Biochemist: The target is a YlbF family regulator, with this sequence: MNTVVKLDKQIIMHKMQELCSLLLQDEGYKEMRDMIDQFAADEQATTQYEKFMEKHQALEEKERQNIELLASEIQVYEEEERALYDHPLIRRFIYAQREFSQLHQQISHYFTKSVELNRLPESNELGKKACGCGGSCSGSH

The starting nanobody, numbered sequentially along its chain, is: QLQLVESGGGLVQAGGSMRLSCAASRNILFFVVGWHRQAPGKQRELVAKIYETITFYADSVKGRFTISRDNTKNTVYLQMNSLKVEDTAVYYCAAGDFENIRLYWGQGTQVTVSS

A model of the two together, with the target as the first chain:
């Protein structure tokens, strides 16, 4: 009879529940969650952002096809992008989403590094991923 | 990358009901998800949106349509009651990833309401 080796995921998931409980009780989290809810409840704000997303994707597709962008297209795009950040509900939403994404990325990176090193990483080992590891190498500037 | 697959469309008599499903290939918890429709010869129009428990409806469907979600299945539903011939259209699911500035669309499902 052969025994299969398994992880004891239940203990790990208990600690994850404790982590999430701390997050949900955090006053900064509650404030950022309110920013997200206010944006999502506003039809004008969400529609404005969705229209921008469609324009962004259309211009990305032209660049992928090597179609030259008109100066007027670029100018309109930049004006609409600036308008997003001038909109209070959209700006606050972007800030809150970025904070949540950064936290999630930091937690995920800590986990990945621990497994790669087969030990807990030190503070200096948690820096940015190397460019060749699939990090910020998108290079769209 | 996110794939959206609509299902549940078909032929229904006026006054009838139908439920559309939009299954996402991964977690859409922080996405704003919407149903849009496009009738022949018309522009695509928003029907309903949902974020968490917060919902929006176009005036033409208020009181007749209900959008909801099941996070355990990564699925968003559109319950359509008291259907009218003018509800005939291709219905599309869309999900907005506002952090990555990306709007994903499903392939669409036909809804035909016969008199």

Structural biologist: Every structure and every effect on binding discussed here is computed, not measured.

Biochemist: How does the binder's G96L variant bind compared with the starting design?

Structural biologist: It is predicted to bind far more tightly, and becomes our template. With glycine at this CDR3 position, the nanobody has no reliable placement on the target. Leucine settles against the target's F39, Y49 and E50, probably supplying a hydrophobic anchor that glycine, lacking a side chain, cannot.

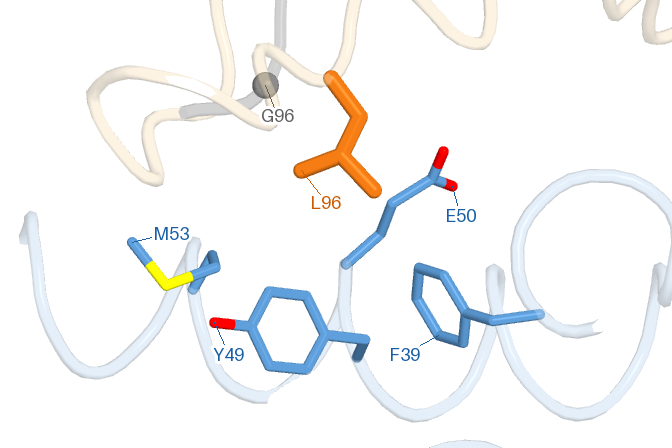
G96L beside target F39, Y49, E50 and M53, with the old residue gray, the new one orange and target residues blue. Dashes in these pictures mark polar contacts in a single prediction; a bond that most other predictions lack is treated as absent in the text.

Biochemist: Predict what K49H does to complex formation.

Structural biologist: Complex formation is predicted to be strongly disfavoured, so lysine stays. In CDR2, K49 hydrogen-bonds to target T46 and T47 and forms a salt bridge with E50. Histidine is shorter and mostly neutral, which may explain why no convincing complex emerges.

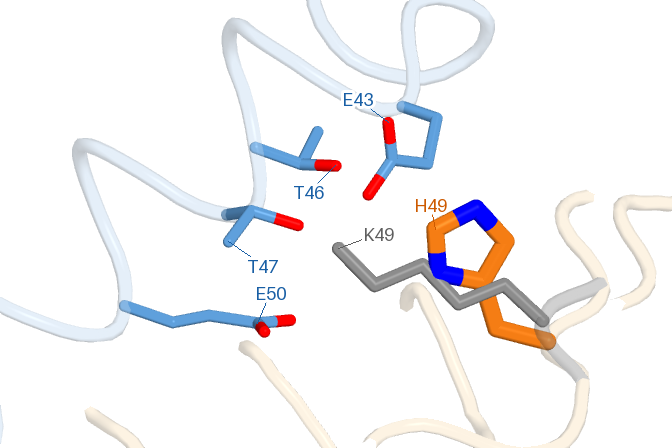
K49H laid onto the template's pose, near target E43, T46, T47 and E50.

Biochemist: What's the likely effect of K49S, E52D and F98L together?

Structural biologist: Likely a large loss in binding, and the template stands. Besides removing the lysine, this shortens CDR2's E52, which pairs with target R33 while lying near the like-charged D37. It also replaces CDR3's F98, which rests on target I36, F39, A40 and F93. The placement becomes uncertain, and this variant alone cannot tell us which substitution is responsible.

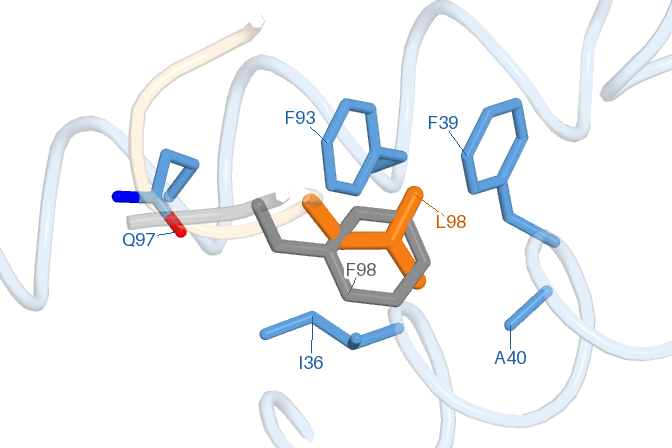
F98L laid onto the template's pose, among target I36, F39, A40 and F93.

Biochemist: Does L103H raise binding?

Structural biologist: It doesn't; it lowers predicted binding sharply, and is dropped. L103 in CDR3 lies against target E50 and E54, with a backbone hydrogen bond to Q57. Histidine leaves no dependable binding mode. Leucine may cover the carbon stems of those glutamates better than a polar ring can.

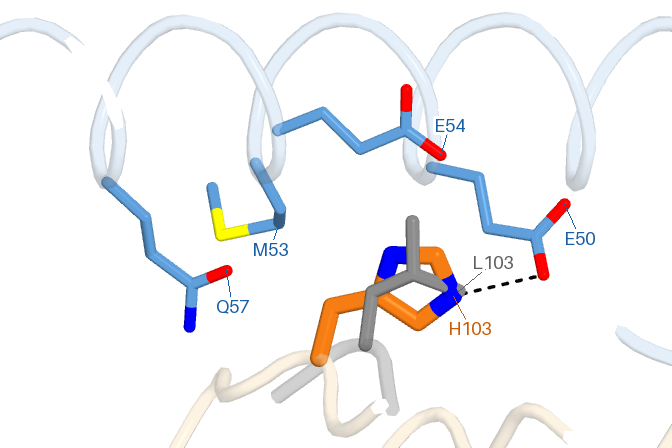
L103H with target E50, M53, E54 and Q57.

Biochemist: Would I54L be worth keeping for binding?

Structural biologist: Not especially; predicted binding barely changes, so isoleucine stays. This CDR2 residue rests on target A41, which leucine only grazes. Elsewhere, binder F30 gains contact with target I36, and binder I101 with target F93, without a net benefit.

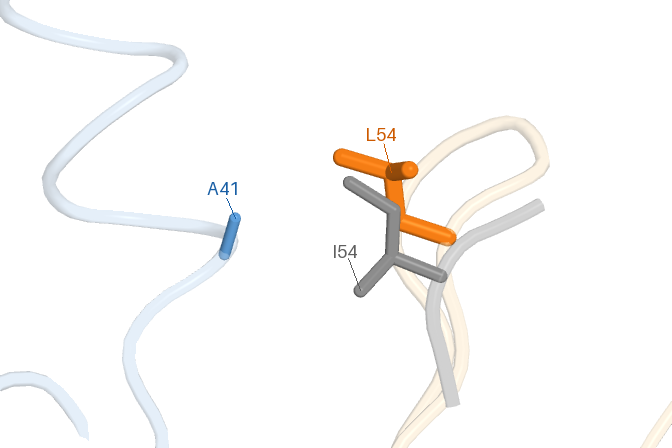
I54L beside target A41.

Biochemist: How does a variant with K49Y, R102N and L103N compare with the template?

Structural biologist: It is predicted to bind far more weakly, and is set aside. It gives up the K49 and L103 side chains along with CDR3's R102, which touches target Q57 and forms a salt bridge with E60. No clear docking remains. Losing positive charge opposite an acidic surface is a plausible cause, though the effects cannot be separated.

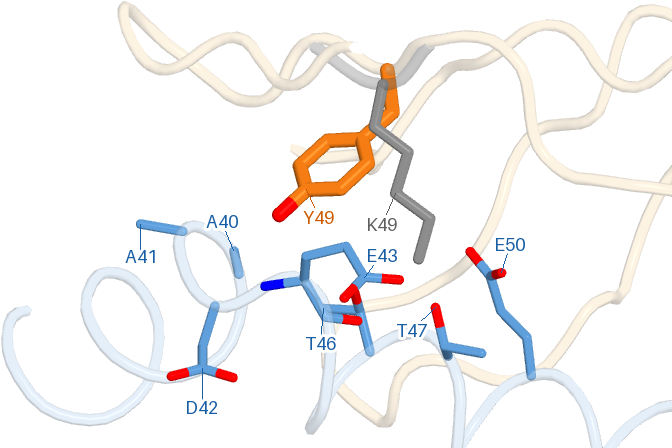
K49Y superimposed on the template's pose, near target E43, T46, T47 and E50.

Biochemist: What is the prediction for complex formation with K49S alone?

Structural biologist: It is predicted to be strongly disfavoured, so we keep lysine. Serine can hydrogen-bond, but it is probably too short to reach target T46 and T47, and offers no charge to E50. The nanobody loses its defined placement, so K49S could by itself account for the earlier loss with E52D and F98L.

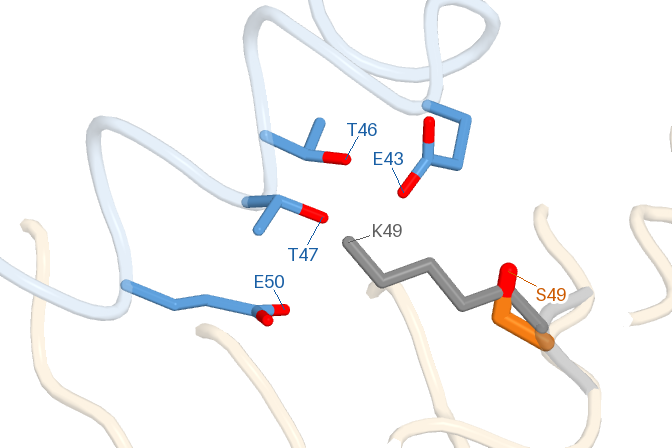
K49S laid onto the template's pose, with target E43, T46, T47 and E50.

Biochemist: What would K49A, I54L and F98M likely do?

Structural biologist: Likely cause a large loss in binding, so none is carried forward. Alanine cannot make lysine's polar contacts, and the other substitutions alter residues facing target A41 and the patch around F39. No credible complex results. Given the other variants I suspect K49A, but F98M's share is unknown.

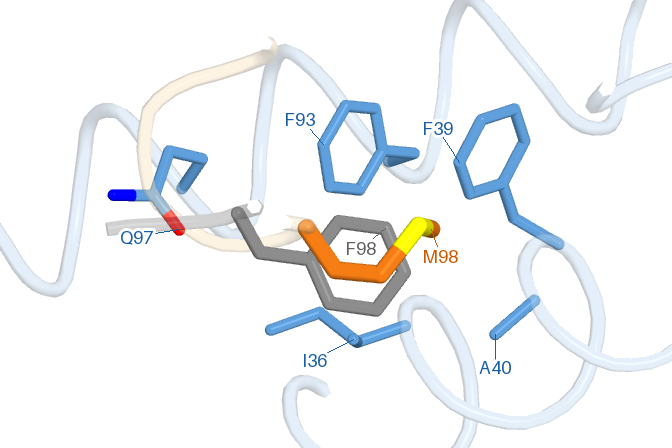
F98M superimposed on the template's pose, among target I36, F39, A40 and F93.

Biochemist: Say whether L103D raises binding.

Structural biologist: It doesn't; computed binding falls steeply, and leucine stays. Aspartate would put a negative charge where leucine meets target E50 and E54. Repulsion and lost nonpolar contact could both explain why the nanobody no longer has a well-defined position.

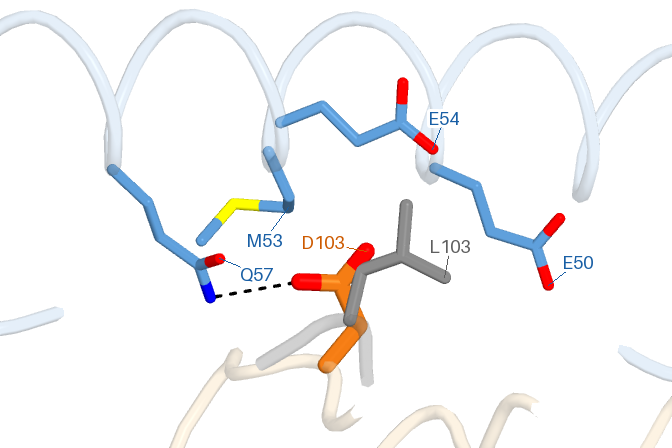
L103D with target E50, M53, E54 and Q57.

Biochemist: If L96W, I101V and L103F were adopted, would they be worth keeping?

Structural biologist: No, predicted binding declines greatly. In the template's CDR3, L96 sits against target F39, Y49 and E50, I101 against target Y49, M53 and Q97, and L103 against target E50 and E54. All three replacements are hydrophobic, yet the docking becomes unreliable. The larger rings may crowd the interface, though no substitution is isolated here.

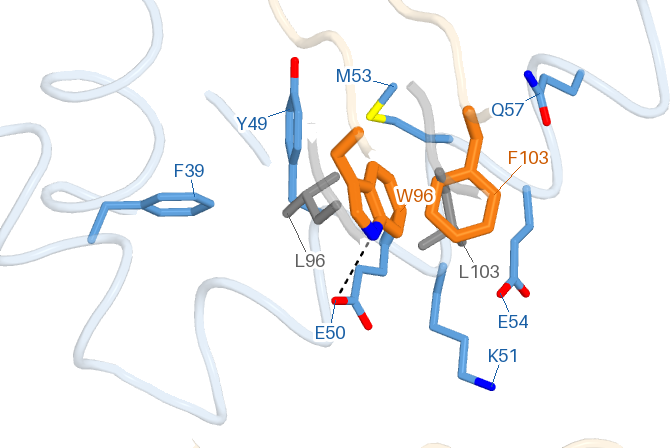
L96W and L103F with target F39, Y49, E50, M53, E54 and Q57.

Biochemist: Describe how the Y51K variant binds relative to the template.

Structural biologist: It is expected to bind far more weakly, so tyrosine stays. Y51 in CDR2 hydrogen-bonds to target D37 and lies against both D37 and A40. Lysine might seem a good partner for aspartate, but it yields no trustworthy placement. Apparently a flexible, charged chain cannot stand in for the ring and its hydroxyl.

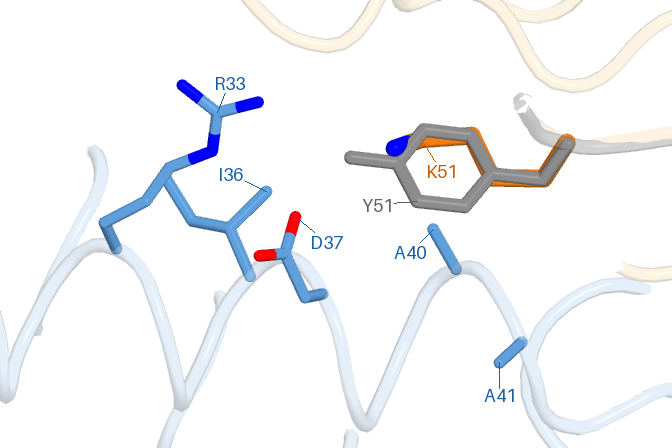
Y51K laid onto the template's pose, near target R33, D37 and A40.

Biochemist: Predict the outcome of I101M for complex formation.

Structural biologist: It is predicted to be disfavoured, and the template is unchanged. Where isoleucine meets target Y49, M53 and Q97, methionine instead touches target F52 and makes a backbone hydrogen bond to H56. The nanobody shifts, and its L46, Y51 and L96 lose their packing against target E43, D37 and F39, respectively. The new contacts seem not to repay those losses.

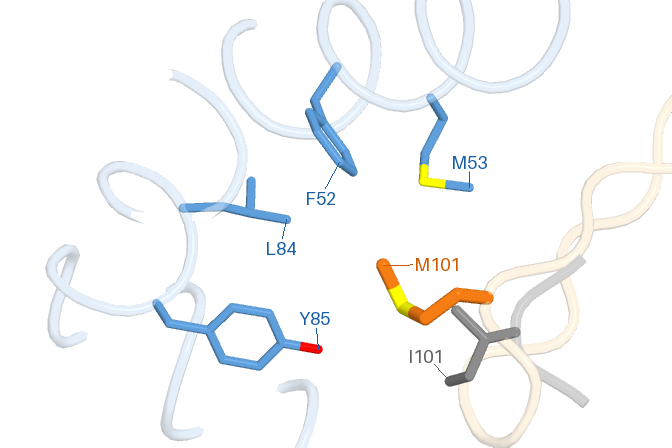
I101M with the earlier binder laid onto the new pose, near target F52, M53, L84 and Y85.

Biochemist: What's the likely effect of F56Y, I101G and R102G?

Structural biologist: Likely a gain in binding, and this becomes the template. In CDR2, tyrosine rests on target E43 as phenylalanine does. In CDR3, G101 only brushes target Y49 and M53, while G102 has no lasting contact, giving up target Q57 and the E60 salt bridge. Binder F30 gains target I36, and binder V32 loses target A40. These contacts don't explain the gain. Glycines might let the loop settle more comfortably, but no single substitution can take the credit.

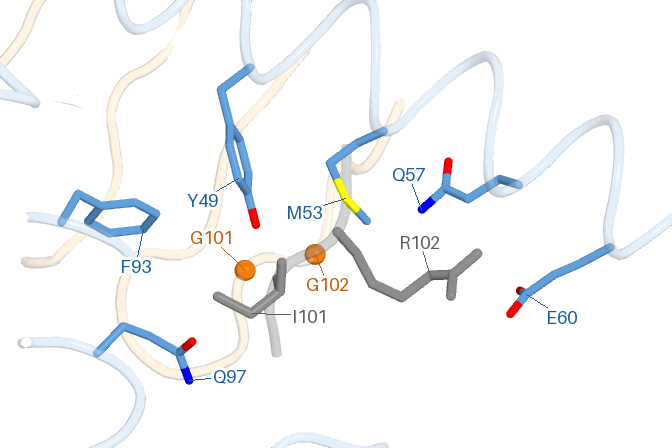
I101G and R102G with target Y49, M53, Q57, E60 and Q97.

Biochemist: Does F98L on its own raise binding in this template?

Structural biologist: It does, by prediction, and it is carried forward. Leucine keeps phenylalanine's contacts with target I36, F39, A40 and F93, and binder V32 regains target A40. The smaller hydrophobic side chain may allow a closer fit. Its earlier appearance alongside K49S and E52D shows why a combination is a poor guide to each member.

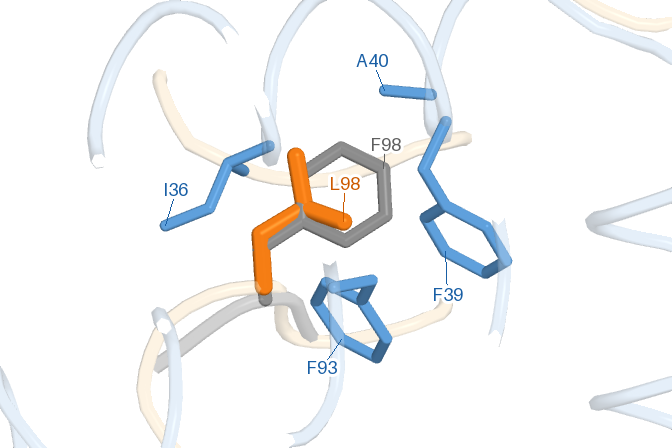
F98L among target I36, F39, A40 and F93.

Biochemist: Would I54T be worth adopting?

Structural biologist: Not especially; modelled binding hardly moves, so isoleucine stays. Threonine touches target A41 just as isoleucine does. Together with the leucine variant, that suggests this contact makes few demands on the side chain.

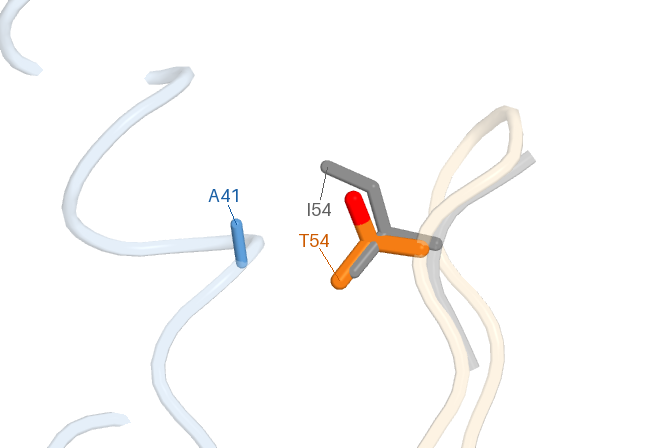
I54T beside target A41.

Biochemist: How does the Y56N variant bind compared with the template?

Structural biologist: It is predicted to bind about as well, and tyrosine is retained. Asparagine still lies against target E43, so an aromatic ring appears unnecessary here.

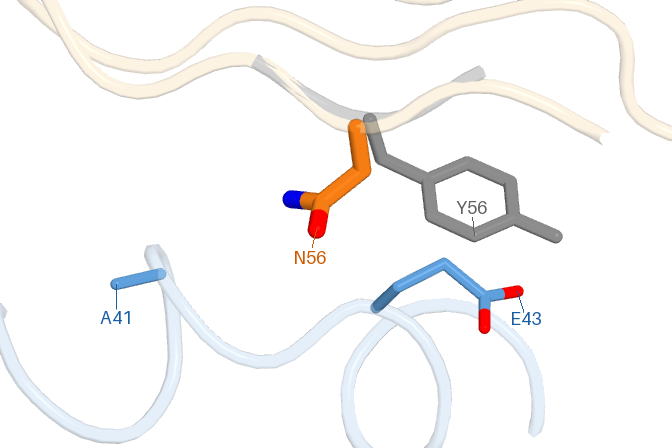
Y56N with target A41 and E43.

Biochemist: Which design comes out best overall?

Structural biologist: The one carrying F56Y, G96L, F98L, I101G and R102G. It has a confidently modelled interface and is predicted to bind far better than the start. Its sequence is: QLQLVESGGGLVQAGGSMRLSCAASRNILFFVVGWHRQAPGKQRELVAKIYETITYYADSVKGRFTISRDNTKNTVYLQMNSLKVEDTAVYYCAALDLENGGLYWGQGTQVTVSS

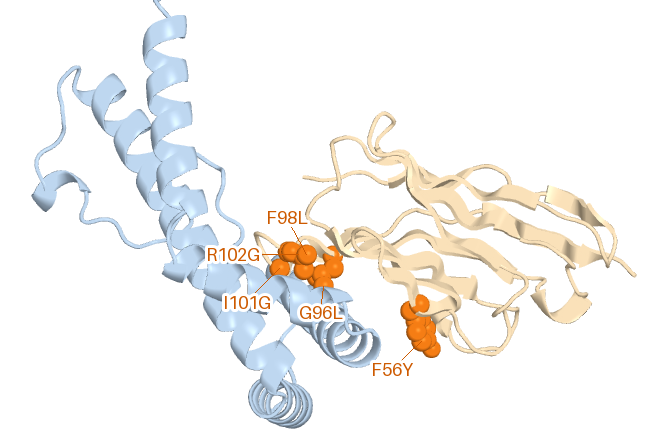
The whole final complex, with the target pale blue, the binder pale orange and side chains that differ from the start as orange spheres.

Biochemist: So what does this target want from a binder?

Structural biologist: The predictions favour medium-sized hydrophobic side chains in CDR3, laid against the target's helices. Binder L96 covers target F39 and Y49, binder L98 fits against target I36, F39, A40 and F93, and binder L103 now rests on target E50 and M53. In CDR2 they favour specific polar partners: a long, positive K49 for target T46, T47 and E50, and Y51's ring and hydroxyl for target D37 and A40. Binder E52 also pairs with target R33, and framework R44 and W105 meet target E54, though their individual contributions are untested.

Binder positions 54 and 56 tolerate the alternatives tried, and glycines suit 101 and 102, at least together and alongside Y56. The predictions argue against replacing K49, or placing lysine at 51, glycine at 96, methionine at 101, or histidine or aspartate at 103. Large rings at 96 and 103 also look unfavourable, although that evidence comes only from a combined variant.